The target is a DUF1353 domain-containing protein from Helicobacter.

Target sequence: MNYSPIKVVWSGVKRKFVLLNDCTFNTAGETFVVPNGFLTDFGSIPRPFKPFFDPIGKEVPCYVLHDYLCALSNQGKFSRSKADKILLKSLRESGTSAYRSYMIYAGCRVFSLVRFIQKRIKNERKSIFQTIRI

Starting minibinder sequence: QTVEIRVDGKKIPVKLKDGYRLVHAILLEDDSLQVFARDKNNPDNRAVLIYDIDTKKKLEENYYDLSKKKELILYQKDGKFLVQVV

Folding the sequences together gives this model.
């Protein structure tokens, strides 16, 4: 994966960093632009004080792009399945082993399913409450 | 100044401080809505607001000055991943 320099600063909000510039990513045969002002937790990076003392690895740019594509997916503007596939491809292009790349991808797919189920339960509870009030 | 943000068919009335403009909004996986804004006249003055999409209540409102914070720069040189602290 090729990308323009990613400039960030800690936002003061837990584990969130702010992009200071528009960042271009070329991966999976596509080009993506993550806008300046985007908040990211670098994917699986631990608590905010740890990122300053823990190594930030070659996979972090892949997580920044994935966080953005997931944000678009939550807004209905992008497929979550496609976002997870792009993460897999970008990890492979960045030199991450096939085993590690597929394990990360599988984890994202499992998390996506768990979140989908949680959203269904939440919406069902809301609907039941509205029916009772009538 | 109120800006309405639509999330999953819900309309969230976000109140911005006067002179701030909406830059970006992100629905996190815990269903918190993070709203990013910047001062129109000084783009280094930033705001981050956090809303609960179910109650539509503002949970947090933080202001920060980017000119006073250390930057991280993640980049590539000769195919290698590098990090710079500025």
């Amino acid at each position: 994966m090729n990308y323009s320099p990613i400039k960030v600063v800690w936002s003061g909000v837990k584990r969130k960093f702010v992009l200071l510039n528009d960042c271009t990513f070329n991966t999976a045969g596509e080009t993506f632009v993550v806008p300046n002002g985007f908040l990211t937790d670098f994917g699986s990076i631990p608590r905010p004080f740890k990122p300053f003392f823990d190594p930030i690895g070659k996979e972090v740019p892949c997580y920044v792009l994935h966080d953005y594509l997931c944000a678009l997916s939550n807004q209905g503007k992008f497929s979550r399945s496609k976002a997870d596939k792009i993460l897999l491809k970008s990890l492979r292009e960045s030199g991450t082993s096939a085993y590690r790349s597929y394990m990360i991808y599988a984890g994202c797919r499992v998390f996506s399913l768990v979140r989908f189920i949680q959203k269904r339960i939440k919406n069902e509870r809301k609907s039941i409450f509205q029916t009772i009030r009538i | 100044q109120t800006v309405e943000i639509r999330v999953d068919g819900k309309k969230i009335p976000v109140k911005l401080k006067d002179g701030y403009r909406l830059v970006h909004a992100i629905l996190l996986e815990d269903d918190s809505l993070q709203v990013f804004a910047r001062d129109k006249n000084n783009p280094d003055n930033r705001a981050v607001l956090i809303y609960d999409i179910d109650t539509k209540k503002k949970l947090e409102e933080n202001y920060y000055d980017l000119s006073k914070k250390k930057e991280l720069i993640l980049y590539q040189k000769d195919g290698k991943f590098l990090v710079q602290v500025v």

All structures and binding outcomes here are computer predictions, not measurements.

Step 1 makes D54E and L74P, and predicted binding is weaker. The binder's Leu74 packs against the target's Ile6 and pairs with it backbone to backbone, while Asp54 forms salt bridges with the target's Lys122 and Lys126. The variant has no reliable pose. Glutamate keeps the charge, but proline lacks a backbone NH, making disrupted strand pairing the likelier cause.

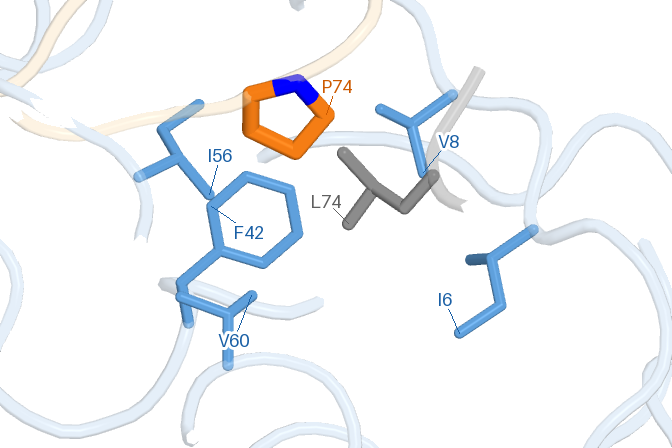
L74P near the target's Ile6, Val8 and Val60, with the variant laid onto the earlier pose, the old side chain gray, the new one orange and target residues blue. Only one of the repeated predictions is pictured each time, with dashes for its possible hydrogen bonds; the text counts only contacts that most of the models share.

Step 2 tries L28Y and L72A, which are predicted to weaken binding. The binder's Leu72 pairs with and packs against the target's Val8, whereas Leu28 only grazes the target. The variant cannot be placed with confidence. Alanine may leave Val8 poorly covered, or tyrosine may crowd the interface.

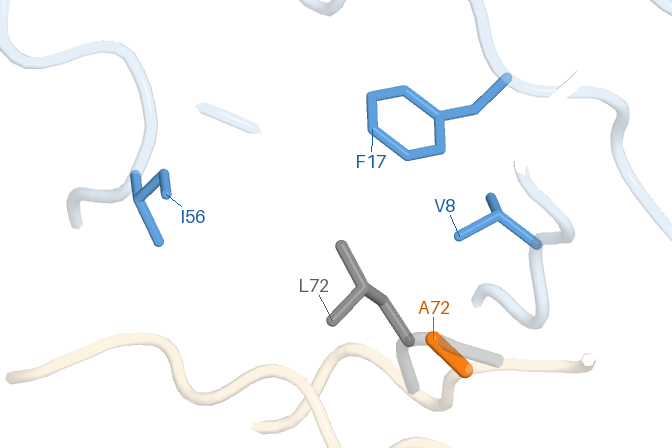
L72A beside the target's Val8, Phe17 and Ile56.

With V23K and F81L in step 3, predicted binding is about the same. Leucine keeps Phe81's packing on the target's Gly57, Lys58 and Pro61 but loses Ile56, and Lys23 finds no lasting partner. An aromatic ring seems dispensable at binder position 81. The starting design remains the running best.

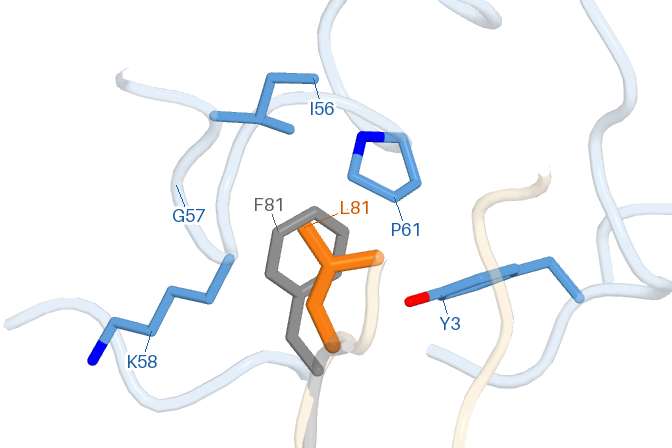
F81L with the target's Ile56, Gly57, Lys58 and Pro61.

Step 4 combines A25E and Y75L, and predicted binding weakens. The binder's Ala25 hydrogen-bonds through its backbone to the target's Gln75, and Tyr75 rests on the target's Pro5. No dependable pose emerges. Rings often stack well on proline, so losing tyrosine may matter, as may adding a charge in place of a small alanine.

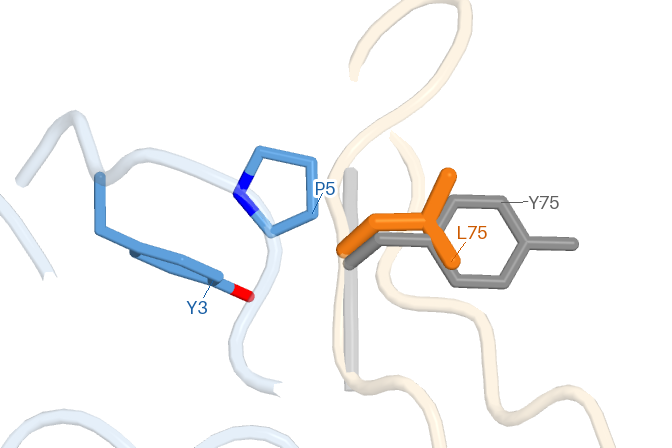
Y75L near the target's Tyr3 and Pro5.

In step 5, K70E and E71V give weaker predicted binding. The binder's Lys70 only brushes the target, while Glu71 packs on the target's Leu20. The variant's pose is uncertain, and the old contacts offer no clear explanation, though valine may be too short to reach Leu20.

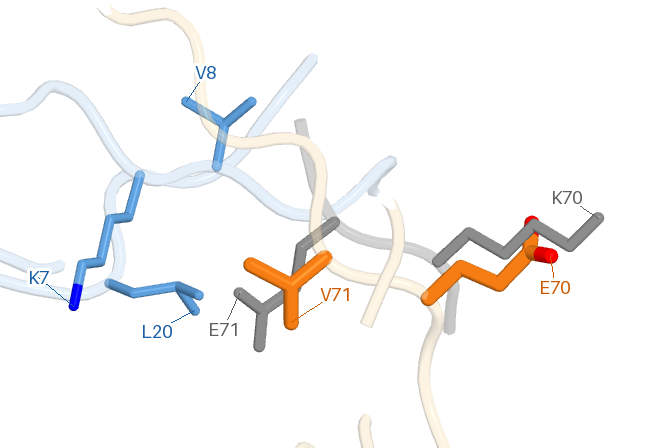
E71V and K70E near the target's Lys7, Val8 and Leu20.

Step 6 introduces L28E and E29L, leaving predicted binding essentially unchanged. Leu29 gives up glutamate's salt bridge with the target's Arg80, but keeps its packing on Phe111 and its backbone hydrogen bond to Arg115. Glu28 gains a backbone bond to the target's Asn74. Either the salt bridge matters little or the changes offset each other, and neither edit is kept.

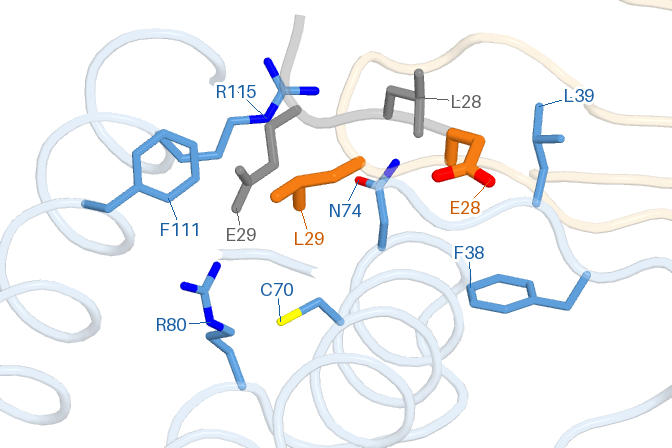
E29L and L28E with the target's Asn74, Arg80, Phe111 and Arg115.

H24T and L74W, in step 7, are predicted to weaken binding. The binder's His24 lies against the target's Pro35, and Leu74 against its Ile6. The variant has no trustworthy pose. Tryptophan can still pair through its backbone, so its bulk is a possible problem, though the threonine may contribute.

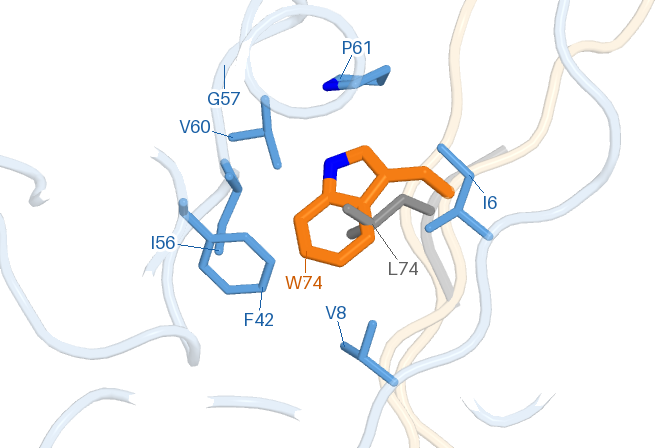
L74W among the target's Ile6, Val8, Ile56 and Val60.

Step 8 makes V23K and F36Q, and predicted binding is stronger. Like Phe36, the new glutamine packs on the target's Gly37, but it also hydrogen-bonds to that residue's backbone. Glycine leaves its backbone accessible, which plausibly suits an amide. Lys23 again has no stable contact and brought no evident gain in step 3, so F36Q is the likelier contributor. Both edits enter the running best.

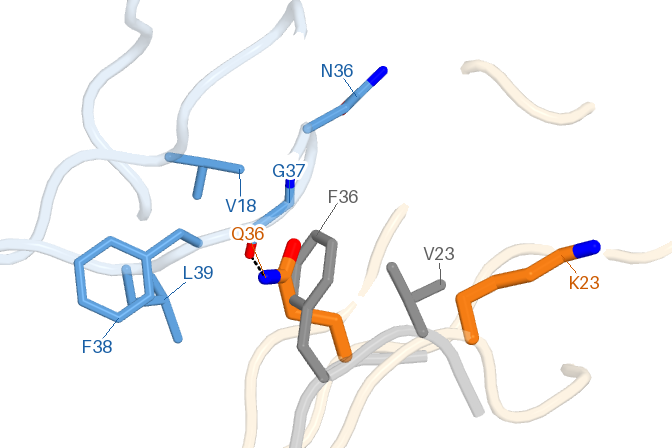
F36Q and V23K near the target's Asn36, Gly37 and Leu39.

Step 9 adds R6L and I26F, and predicted binding is much stronger. Ile26 packs on the target's Phe38 and Ala71, while phenylalanine trades Ala71 for Pro35 and Gly37 and keeps Phe38. A flat ring appears well suited to this proline, glycine and aromatic patch. Binder position 6 has no consistent target contact either way, although an indirect effect is possible. Both edits are carried forward.

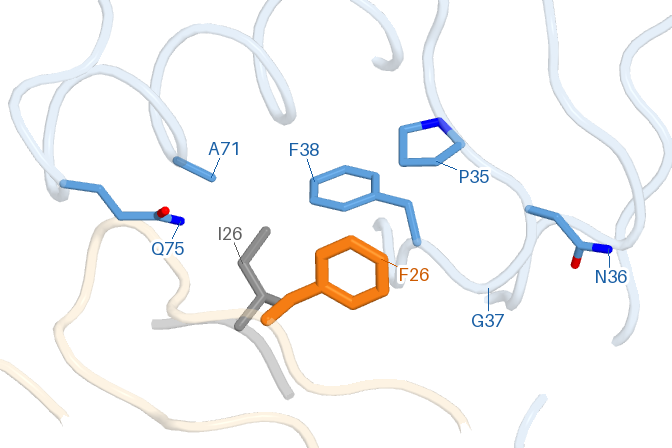
I26F with the target's Pro35, Gly37, Phe38 and Ala71.

Predicted binding holds roughly level in step 10, with H24N and F81P. Asn24 exchanges histidine's packing on the target's Gly37 for a hydrogen bond to the Asn36 backbone. Of Phe81's target partners, proline retains only Lys58. The new bond may compensate, or that packing may be inessential. The running best stands.

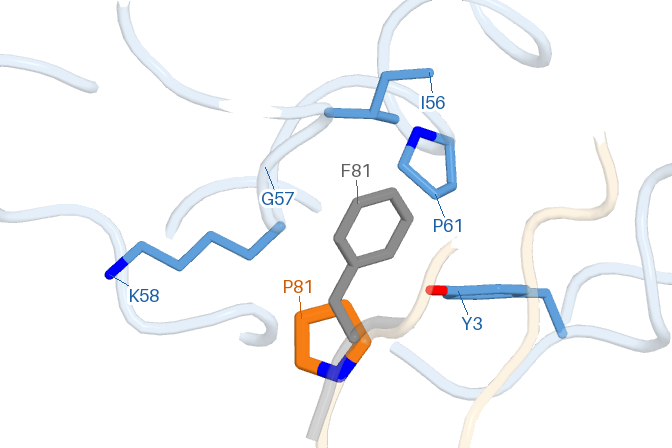
F81P beside the target's Ile56, Gly57, Lys58 and Pro61.

Step 11 tries D30S and F81H, and predicted binding is much weaker. Binder position 30 only skims the target's Arg115 before and after. His81 hydrogen-bonds to the target's Tyr3 and still touches Lys58, but leaves Ile56, Gly57 and Pro61. Proline shed the same contacts in step 10, so that loss alone is a poor explanation. Histidine's polarity or the removed charge near Arg115 may matter.

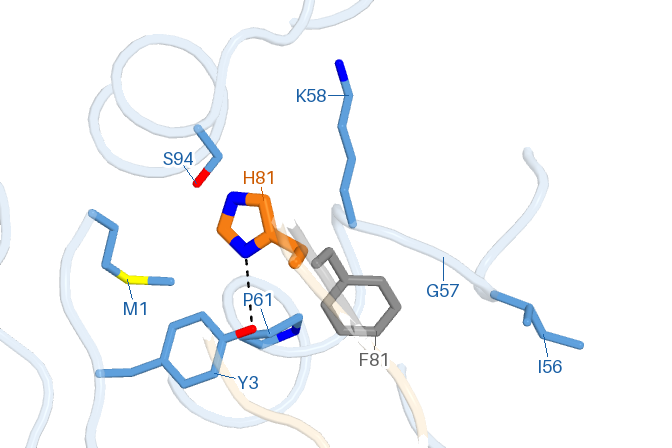
F81H with the target's Tyr3, Lys58 and Pro61.

E60R and Y64L, in step 12, are predicted to weaken binding sharply. Glu60 packs on the target's Val13 and Lys14, whereas arginine hardly reaches Val13 and puts a positive charge near a lysine-bearing loop. Leu64 keeps tyrosine's contact with the target's Ser11 but loses Val9. Both repulsion and reduced packing could contribute.

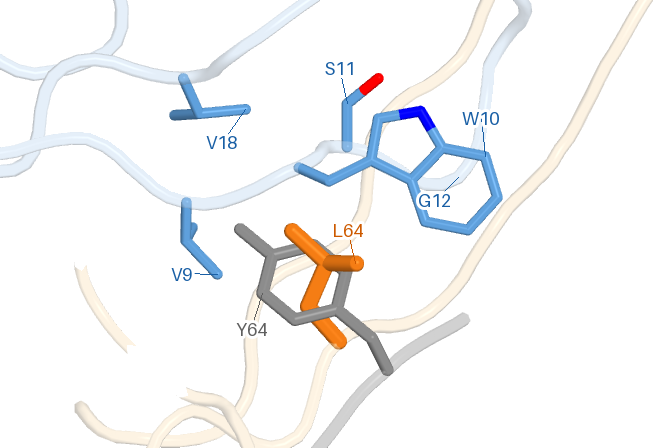
Y64L near the target's Val9, Ser11 and Val18.

Step 13 pairs E29L with L74Y, and predicted binding is far weaker. Leu29 again forfeits the salt bridge to the target's Arg80. Tyr74 preserves the pairing with the target's Ile6, adds packing on Ile6 and Val8, and hydrogen-bonds to the Pro55 backbone. Elsewhere, the binder's Phe26 loses the target's Gly37, and Leu28 loses Phe38. E29L was tolerated in a different background in step 6, so the larger tyrosine may be shifting the fit despite its extra contacts.

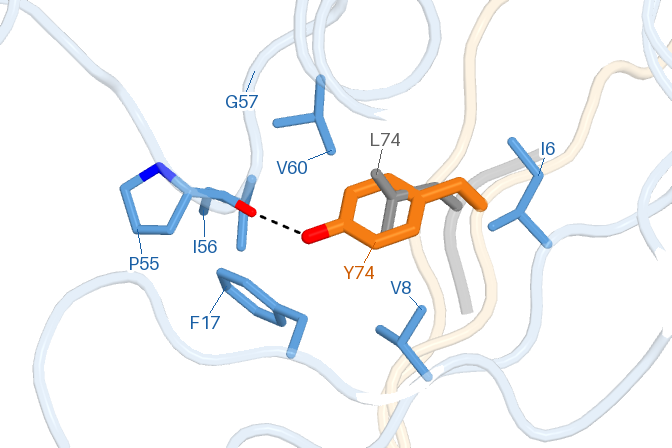
L74Y with the target's Ile6, Val8, Pro55 and Val60.

With Q76E and F81V in step 14, predicted binding is weaker. Gln76's side chain hydrogen-bonds to the backbone of the target's Met1 and Tyr3. Glutamate, whose side chain cannot donate such bonds, loses them and bonds to Tyr3 through its own backbone. Val81 keeps the contacts that the tolerated leucine kept in step 3, which points toward Q76E without isolating it.

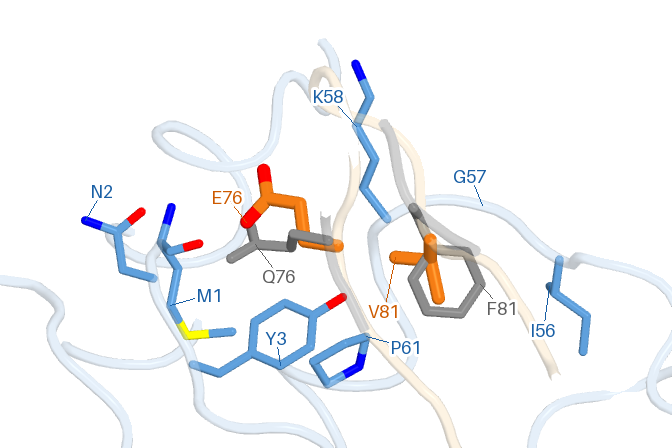
F81V and Q76E near the target's Met1, Tyr3, Lys58 and Pro61.

Step 15 makes L27Q and L28I, which are predicted to weaken binding greatly. In the running best, Leu27 and Leu28 hydrogen-bond through their backbones to the target's Gln75 and Asn74, respectively, and pack on Gln75 and Phe38. The variant has no well-defined pose. Added polarity or altered branching may unsettle this closely fitted strand.

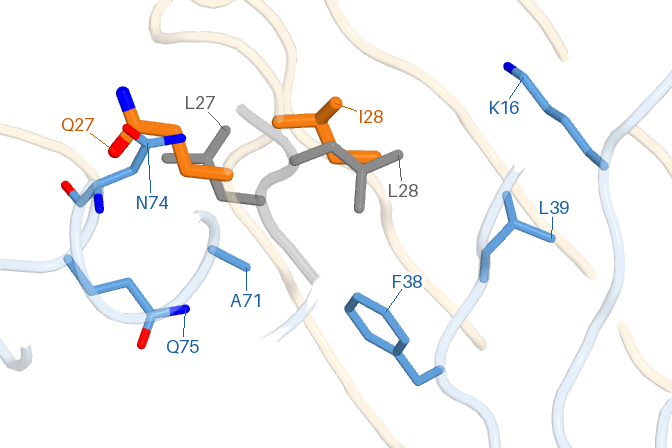
L27Q and L28I near the target's Phe38, Asn74 and Gln75.

In step 16, E60R and N62D give much weaker predicted binding. Arg60 touches the target's Val13 but loses Lys14. Asn62 hydrogen-bonds to the target's Ser11 backbone and packs on Gly12, while aspartate does neither and meets Val13 instead. A second large drop with E60R suggests that a positive charge is unwelcome here, though it is never tested alone.

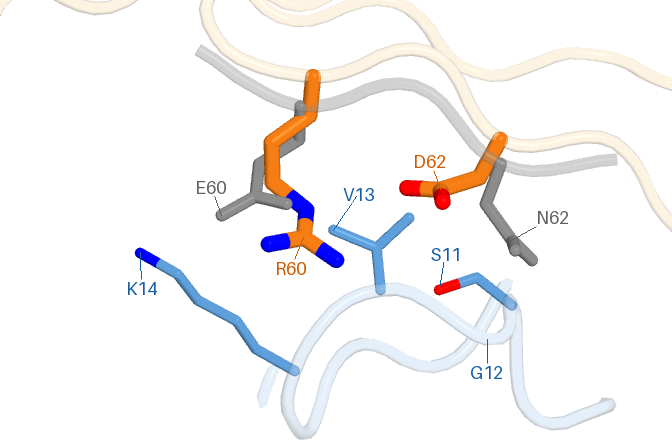
N62D and E60R along the target's Ser11, Gly12, Val13 and Lys14.

Step 17 brings L28Q and F81R, and predicted binding falls steeply. Gln28 keeps its backbone bond to the target's Asn74 but swaps packing on Phe38 for a hydrogen bond to the Leu39 backbone. Arg81 bonds to the target's Ser94 and Lys58 backbone while leaving Ile56, Gly57 and Pro61. These polar bonds apparently fail to replace the nonpolar packing, and arginine may also repel Lys58.

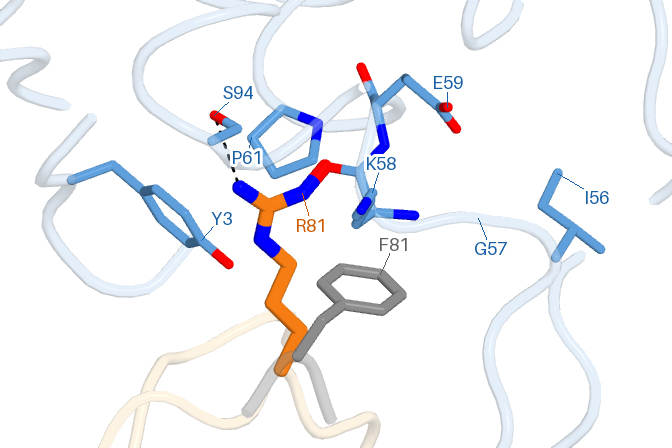
F81R with the target's Lys58, Pro61 and Ser94.

V48M and K69Y, in step 18, are predicted to weaken binding. Binder position 48 moves from the target's Val13 to Leu39, and position 69 from Val9 to Trp10 and Gly12. The binder's Phe26 also loses the target's Pro35 and Gly37, suggesting that the bulkier side chains displace useful packing.

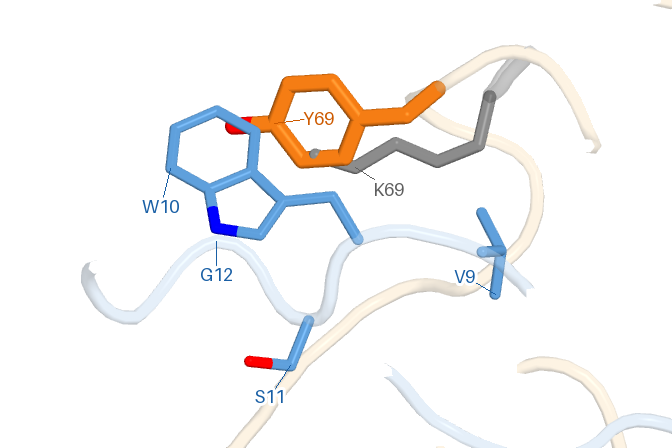
K69Y near the target's Val9, Trp10 and Gly12.

Step 19 makes D8N and Q34H, and predicted binding is stronger. His34 gives up glutamine's hydrogen bond to the target's Leu39 backbone, but still packs on Leu39 and now also on Lys16. Its ring may cover these side chains better. Binder position 8 has no persistent target contact before or after, so Q34H offers the more direct explanation. Both edits are kept.

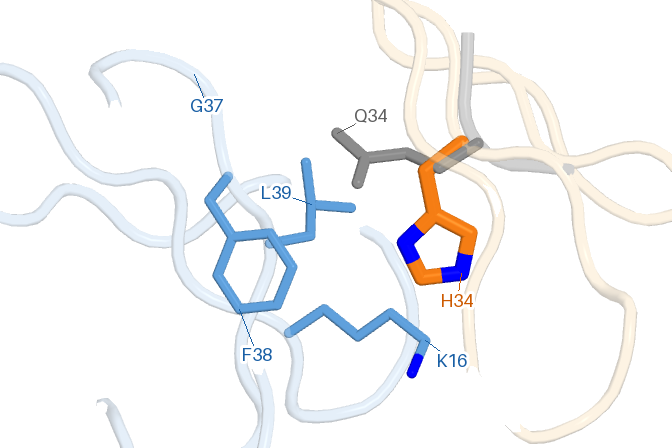
Q34H with the target's Lys16 and Leu39.

The best design overall carries R6L, D8N, V23K, I26F, Q34H and F36Q. Its modelled interface is confident, and its predicted binding is much stronger than the starting design's.

Final sequence: QTVEILVNGKKIPVKLKDGYRLKHAFLLEDDSLHVQARDKNNPDNRAVLIYDIDTKKKLEENYYDLSKKKELILYQKDGKFLVQVV

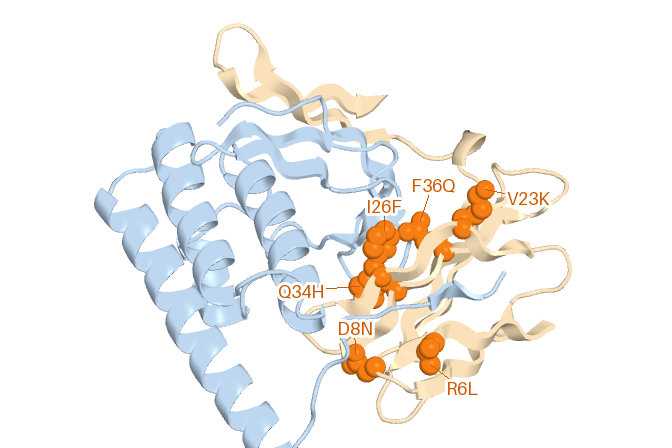
The final complex, with the target pale blue, the binder pale orange and side chains that differ from the start shown as orange spheres.

The predictions favor a binder that holds two main regions of this target, though the paired edits make each single-residue preference an inference. Along the target's N-terminal segment, binder positions 72 and 74 pair with Val8 and Ile6, and leucine suits both. Tyr75 covers the target's Pro5, and Gln76 supplies an amide for the Met1 and Tyr3 backbone. Around the target's Pro35 to Leu39, the predictions favor an aromatic ring at binder position 26, histidine at 34 and a hydrogen-bonding amide at 36, with leucines at 27 and 28 beside the target's Gln75 and Phe38.

In support, they favor an acid at binder position 60 near the target's Lys14, asparagine at 62 for the Ser11 backbone, and a nonpolar residue at 81, where size is flexible. They argue against proline or large aromatics at 74, arginine at 60, histidine or arginine at 81, acids in place of the amides at 62 and 76, and added bulk at 48 and 69.